User: The target is a winged helix-turn-helix DNA-binding domain containing protein.

Target sequence: MVGPGLTPTDTANVLFQAWTRPFAIQSDFARLNAAVIAMAASDGLITTRLAAGLYGRRWLITPTGLRRLYVLWAEHGGQPETIEEPSDAE

Starting antibody Fv, numbered sequentially along each chain: VH: EVQLQQSGTVLARPGASVKMSCEASGYGSLFDPLHWLKKRPGQGLEWIGTIIILPSYTSYNQRFKGKAKLTAVTSTSTAYMELSSLTNEDSAVYYCTRNDLWSDYREALDYWGQGTTLTVSS VL: DIQMTQTTSSLSASLGDRVTISCRASQDIYYELTWYQQKPDGTVKLLIYYTSNLVSGVPSRFSGSGSGTDYSLTISNLEQEDVANYFCQQSDSDPYTFGGGTKLEIK

Modelled complex:
Amino acid sequence: MVGPGLTPTDTANVLFQAWTRPFAIQSDFARLNAAVIAMAASDGLITTRLAAGLYGRRWLITPTGLRRLYVLWAEHGGQPETIEEPSDAE
Amino acid sequence: EVQLQQSGTVLARPGASVKMSCEASGYGSLFDPLHWLKKRPGQGLEWIGTIIILPSYTSYNQRFKGKAKLTAVTSTSTAYMELSSLTNEDSAVYYCTRNDLWSDYREALDYWGQGTTLTVSS
Amino acid sequence: DIQMTQTTSSLSASLGDRVTISCRASQDIYYELTWYQQKPDGTVKLLIYYTSNLVSGVPSRFSGSGSGTDYSLTISNLEQEDVANYFCQQSDSDPYTFGGGTKLEIK
């Protein structure tokens, strides 16, 4: 059983934000999603690491996190719609 | 090796629309954010918007909403930008660039296309 | 939008010199500052990210520093290959914004 703020949908939303629009560690979004962020960071799905020994102010998705996001979408839905450009669109 | 190949120089009339392309190759090309930038002489670069080719997620600078439309074709790893209702202010060099999510400097624009020059004149 | 200002648009210096290029943000950007080099042929190369972190393969004579609103790029022991346009970028807030650039020439 998943507690409040730890649902697959909540996790996917945090991972998607960290992928598309990395967010500040001190932000309203981070405060509202604290439990998911703690779990995601502990699981190596998001990080503040920019390089060896260097840590920034924003949560960034990791390769493991991106893979997890696609698994969550496959199992629980919620993936944004993909709009393909028509092949003759010039 | 990551490469961004942009389409060639475009000449257009005021009021027209044009579409330019940026073909991405190399590891991670479908998932790395790809950015479009505008460069006019005497000005700094302006960020237009960002696309992730799969799943075709887009995010725009508010100043370019309605001017620019970003799309992509996943099978060819190609991003497109359409500029509409052209004016002289749209004459510029346009770059595509991308982050590399797999490198240590994934917040920086690590790979740049060669630029596409657009000239709008009557 | 955060405005990025490079007040010096061009700079002439001699081989072996030490030069400093300044970049100022209209508000605190919390070290989220990147430096790029654009060669005369138009190619763009990432030099430094997060204020002071040198990209692998960039000569150690390049260094970056700063905090708050004030950042700088320093090139020591200037070489002919350093002739280029140098511009800064902030990534603290959307939209990403860039300085107007500083063209470095060897006299």

Expert: All structures and binding changes here are computed predictions, not laboratory measurements.

User: Say we put VL S91D into the binder. Predicted gain, loss, or no real change?

Expert: No real change is predicted. In CDR-L3, VL Ser91 makes a backbone hydrogen bond to target Arg58. Aspartate keeps it and adds a salt bridge, perhaps redundantly, since VH Glu107 and VL Glu32 already pair with that arginine. The starting design remains the baseline.

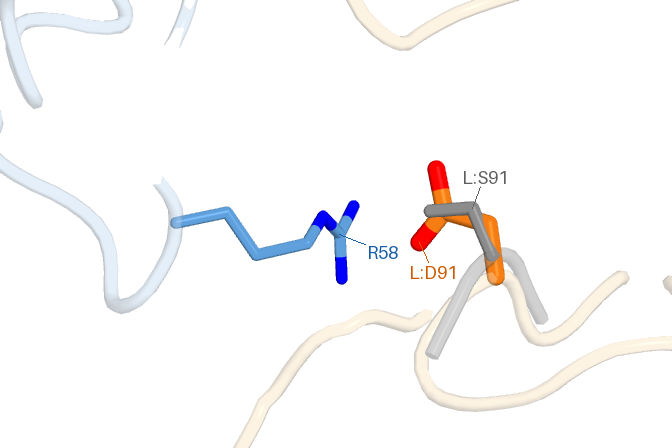
VL S91D beside target Arg58, with the old side chain gray, the new one orange and target residues blue. In every panel, a dashed line is a polar contact in that particular model; the description keeps to bonds found in a majority of the models.

User: Give me a call on VH Y105D: keep, cut, or indifferent?

Expert: Indifferent; predicted binding is flat, so tyrosine stays. Either side chain at this CDR-H3 position only grazes target Leu50. Elsewhere, VH Glu107 loses its salt bridge to target Arg58 without evident cost.

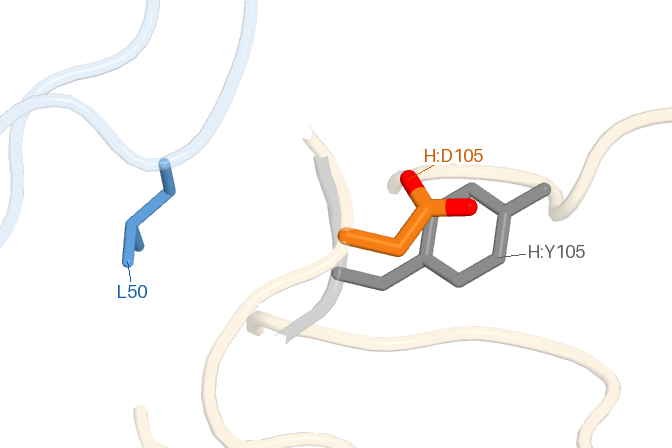
VH Y105D beside target Leu50.

User: Is VH S56G predicted to make the binder stick better?

Expert: No, modelled binding stays roughly where it was. VH Ser56 in CDR-H2 rests against target Thr82 and hydrogen-bonds to the backbone of Ile83. Glycine only brushes Ile83, suggesting those contacts contribute little. Serine stays.

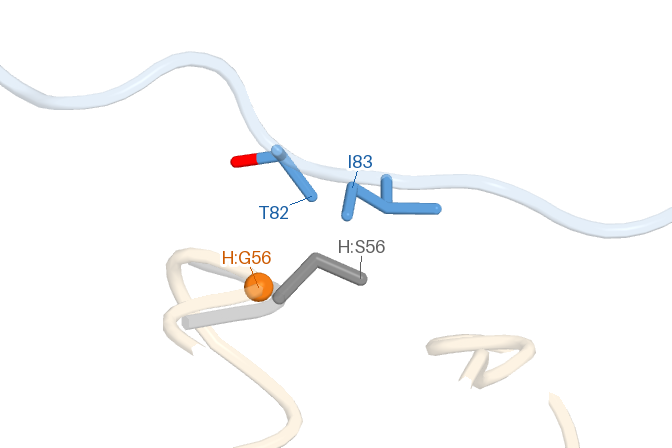
VH S56G with target Thr82 and Ile83.

User: Should I expect VH F31L to boost binding?

Expert: No, expect no change. In CDR-H1, leucine reproduces phenylalanine's backbone hydrogen bond to target Trp19 and its hydrophobic contacts with Trp19, Leu66 and Tyr70. Other contacts shift, with VH Arg106 leaving target Leu60 and Ile61. The baseline stands.

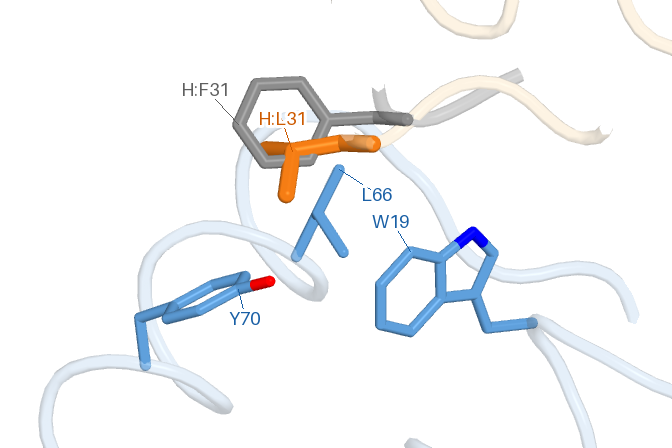
VH F31L with target Trp19, Leu66 and Tyr70.

User: With VH E107P, would the modelled complex be more or less stable?

Expert: About equally stable in the prediction. VH Glu107 in CDR-H3 pairs with target Arg58 and touches Leu60, whereas proline lies against Leu50. VL Asp92 gains a backbone hydrogen bond to target Arg58, which may compensate. Glutamate stays.

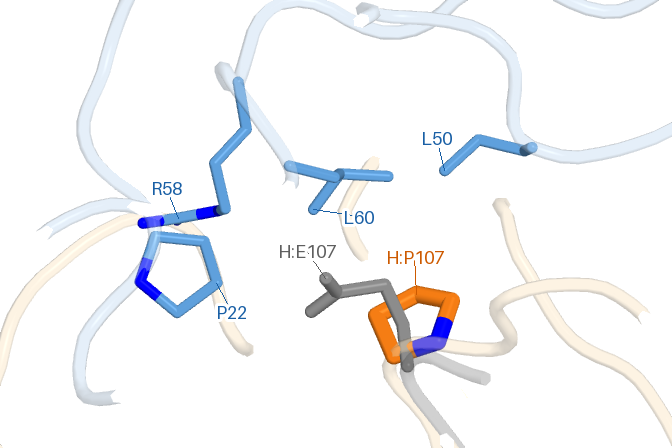
VH E107P with target Pro22, Leu50, Arg58 and Leu60.

User: Say we introduce VH F31I. Gain, loss, or no real change?

Expert: A predicted gain, making this the new baseline. Isoleucine keeps the backbone hydrogen bond and packing with target Trp19 but gives up Leu66 and Tyr70. Meanwhile VH Trp102 reaches target Ile61, and VH Pro55 reaches target Trp73. Since leucine makes no difference, isoleucine's branching near the backbone may help the surrounding loops settle.

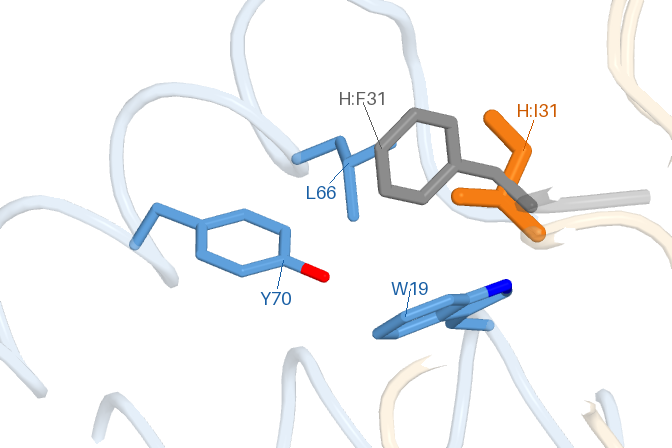
VH F31I with target Trp19, Leu66 and Tyr70.

User: Your call on VH R106F: keep, cut, or indifferent?

Expert: Cut; predicted binding worsens sharply. VH Arg106 in CDR-H3 lies along target Leu60 and hydrogen-bonds to the Ile61 backbone. Phenylalanine's ring cannot donate that bond and merely skims target Arg49, while VH Trp102 loses target Ile61 and Thr62. That wider disruption may matter, because the arginine's contacts also vanish with VH F31L, at no net cost.

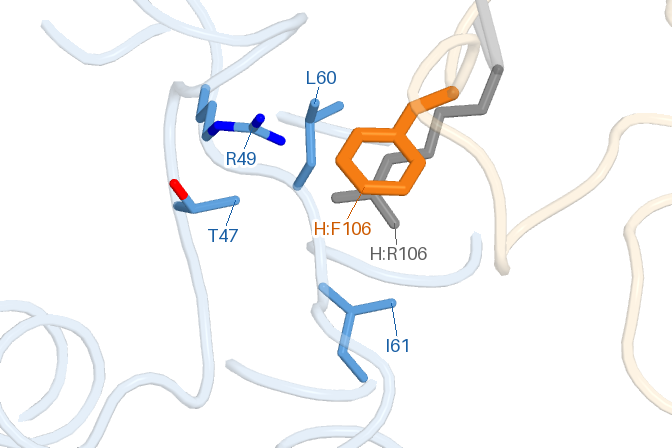
VH R106F with target Thr47, Arg49, Leu60 and Ile61.

User: Is the binder predicted to hold on better with VH P55V?

Expert: Yes, computed binding improves, and valine joins the baseline. VH Pro55 in CDR-H2 touches target Trp19, Trp73 and Pro80, while valine retains only Trp19. The contacts don't explain the gain; releasing proline's backbone constraint is one possibility.

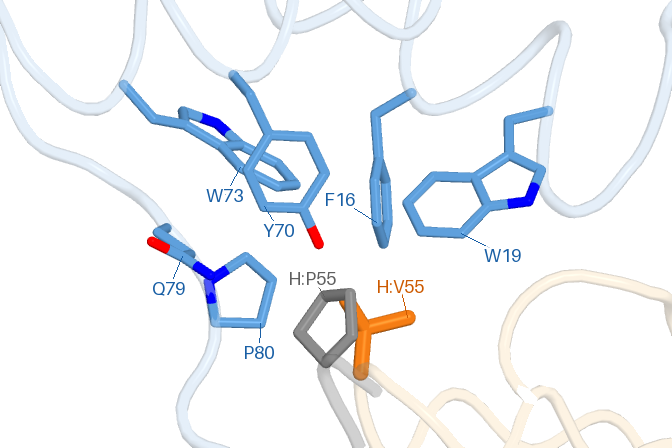
VH P55V with target Trp19, Trp73, Pro80 and nearby residues.

User: Should I expect a boost from VH V55L?

Expert: No, expect a decline. Leucine keeps valine's contact with target Trp19 and adds Phe16, but VL Glu32 loses its salt bridge to target Arg58. The longer side chain may disturb the fit elsewhere. Valine stays.

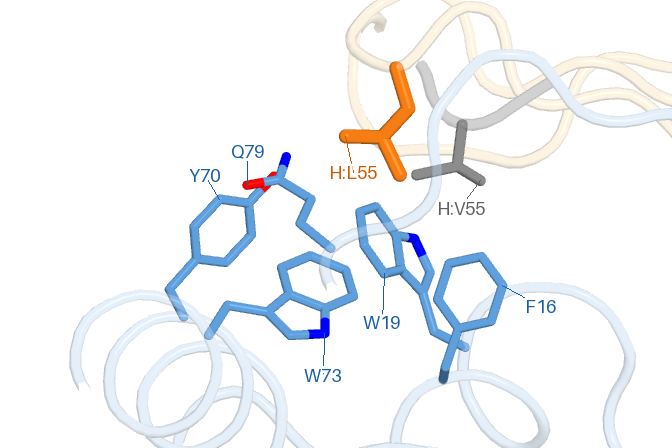
VH V55L with target Phe16, Trp19 and nearby residues.

User: Would VL N53Y make the predicted complex more or less stable?

Expert: About equally stable, as modelled. VL Asn53 in CDR-L2 hardly reaches target Leu54. The larger tyrosine rests against it, apparently adding little, so the baseline keeps asparagine.

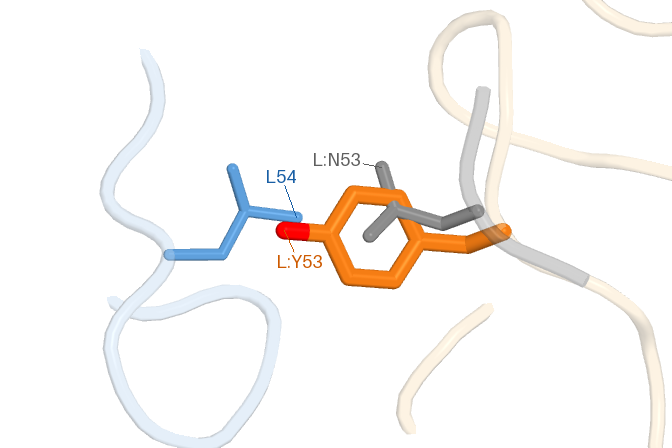
VL N53Y beside target Leu54.

User: Suppose we make VH I31T. Gain, loss, or no real change?

Expert: A predicted loss. In the current baseline, VH Ile31 touches target Trp19 and Leu66, with a backbone hydrogen bond to Trp19. Threonine preserves these, but the binder shifts, separating VH Leu101 from target Trp19 and VH Trp102 from target Ile61 and Thr62. Threonine is similarly branched but smaller and polar, so branching alone seems insufficient. Isoleucine stays.

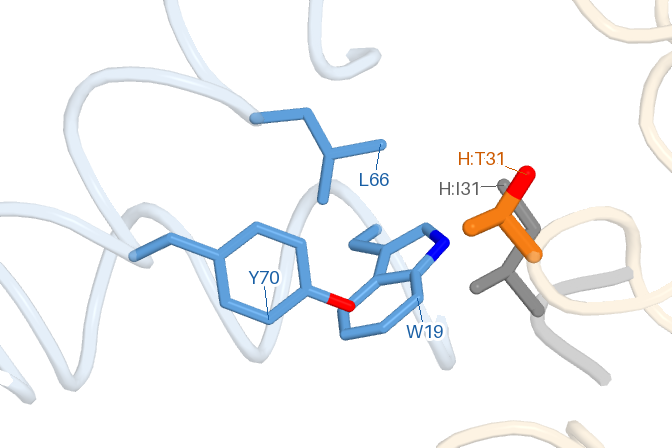
VH I31T with target Trp19, Leu66 and Tyr70.

User: What about VH P33H: keep, cut, or indifferent?

Expert: Keep; predicted binding improves. VH Pro33 in CDR-H1 has no consistent target contact. Histidine hydrogen-bonds to the backbone of target Trp19 and sits against Thr20, so its polar ring plausibly anchors a previously unused position. The mutation enters the baseline.

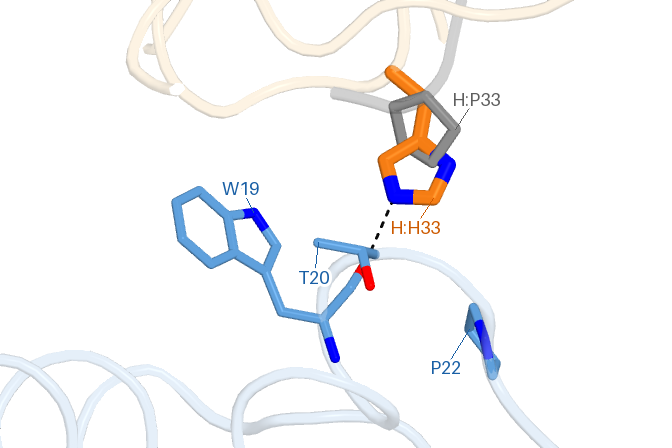
VH P33H with target Trp19, Thr20 and Pro22.

User: Does VL D94G improve predicted binding?

Expert: No, it is predicted to stay about level. Glycine removes the salt bridge between VL Asp94 in CDR-L3 and target Arg21 and offers no lasting contact instead, suggesting that pair is dispensable. Aspartate stays.

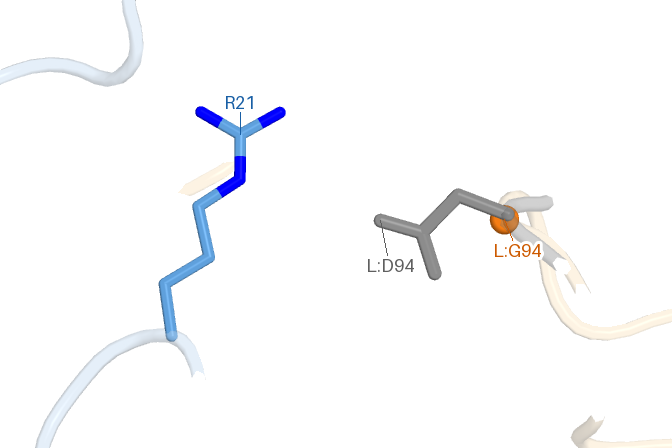
VL D94G beside target Arg21.

User: Should I expect VH L101D to strengthen binding?

Expert: No, expect a decline. VH Leu101 in CDR-H3 leans on target Trp19, whereas aspartate meets Ile61. VH Ile31 also loses its backbone hydrogen bond to target Trp19 and its contact with Leu66. A charge probably suits this hydrophobic patch poorly. Leucine stays.

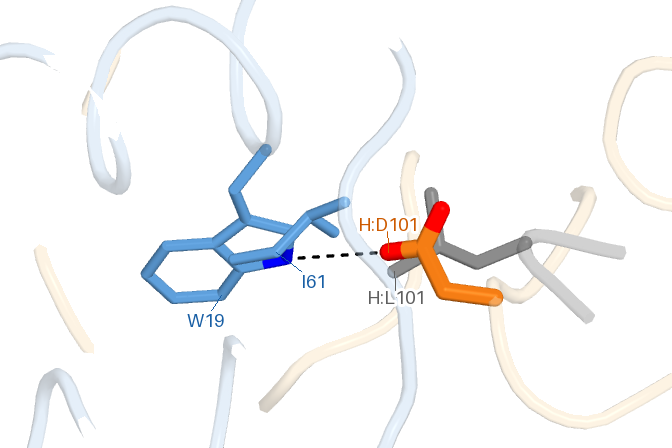
VH L101D with target Trp19 and Ile61.

User: If VH I52L goes in, is the modelled complex more or less stable?

Expert: Much less stable, by prediction. Both side chains contact target Trp19 and Thr20 from CDR-H2, but with leucine, VH Ile31 and VH Leu101 lose their packing against that tryptophan. Moving the branch point may spoil how these residues fit together. Isoleucine stays.

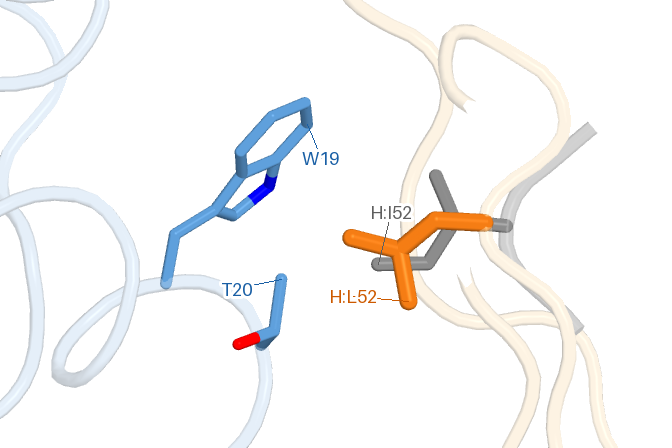
VH I52L with target Trp19 and Thr20.

User: Say we introduce VH D104S. Gain, loss, or no real change?

Expert: No real change is expected. VH Asp104 in CDR-H3 rests on target Ala51, while serine only brushes Leu50 and Ala51. The starting design's salt bridge to target Arg49 is already absent, so there may be little to lose. The baseline stands.

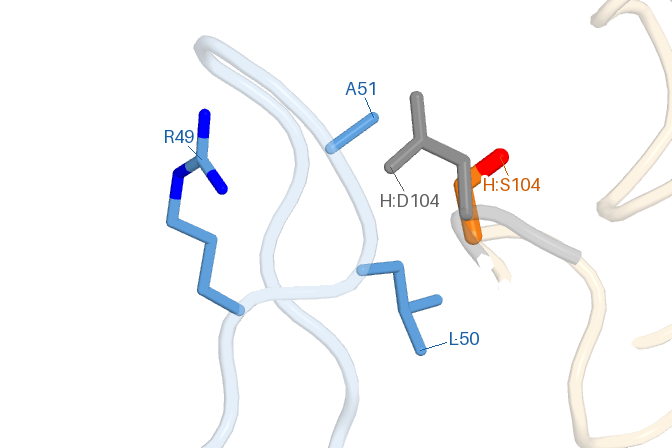
VH D104S with target Arg49, Leu50 and Ala51.

User: Give me a call on VL Y50I: keep, cut, or indifferent?

Expert: Cut; predicted binding worsens. Like tyrosine, isoleucine contacts target Leu50 and Leu54 from CDR-L2. However, VH Leu101 loses target Trp19, and VH Asp104 trades target Ala51 for a salt bridge with Arg49. The broad aromatic ring may seat the binder better.

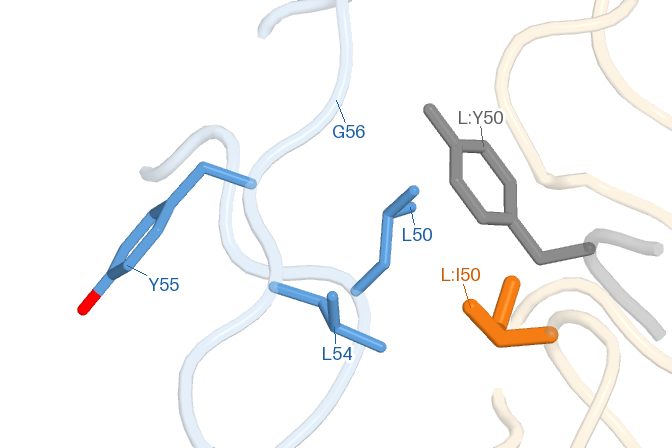
VL Y50I with target Leu50, Leu54, Tyr55 and Gly56.

User: Which design comes out best?

Expert: The one carrying VH F31I, VH P33H and VH P55V. It is predicted to bind far better than the start, with a confidently modelled interface.

Final sequence: VH: EVQLQQSGTVLARPGASVKMSCEASGYGSLIDHLHWLKKRPGQGLEWIGTIIILVSYTSYNQRFKGKAKLTAVTSTSTAYMELSSLTNEDSAVYYCTRNDLWSDYREALDYWGQGTTLTVSS VL: DIQMTQTTSSLSASLGDRVTISCRASQDIYYELTWYQQKPDGTVKLLIYYTSNLVSGVPSRFSGSGSGTDYSLTISNLEQEDVANYFCQQSDSDPYTFGGGTKLEIK

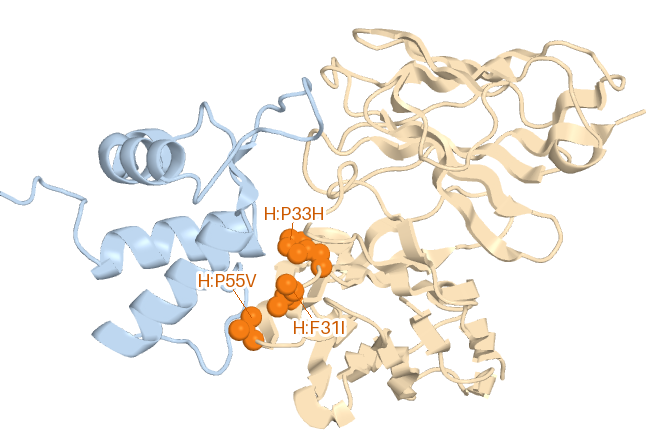
The final complex, with the target pale blue, the binder pale orange and the side chains changed by VH F31I, P33H and P55V as orange spheres.

User: What does this target want from a binder?

Expert: The predictions favor closely fitted hydrophobic side chains around target Trp19: VH Ile31, VH Ile52, VH Val55 and VH Leu101, with VH His33 hydrogen-bonding to the tryptophan's backbone. Shape appears to matter as much as hydrophobicity. They also favor VH Arg106 against target Leu60 and Ile61, and aromatic VL Tyr50 against target Leu50 and Leu54. VH Trp102 covers target Ile61 to Pro63 and Leu66, though no mutation tests it directly.

Acidic binder residues face target Arg21, Arg57 and Arg58, but adding a salt bridge at VL 91, or removing one at VL 94 or VH 107, changes predicted binding little.

The predictions argue most strongly against leucine at VH 52 and phenylalanine at VH 106. They also disfavor threonine at VH 31, leucine at VH 55, aspartate at VH 101 and isoleucine at VL 50.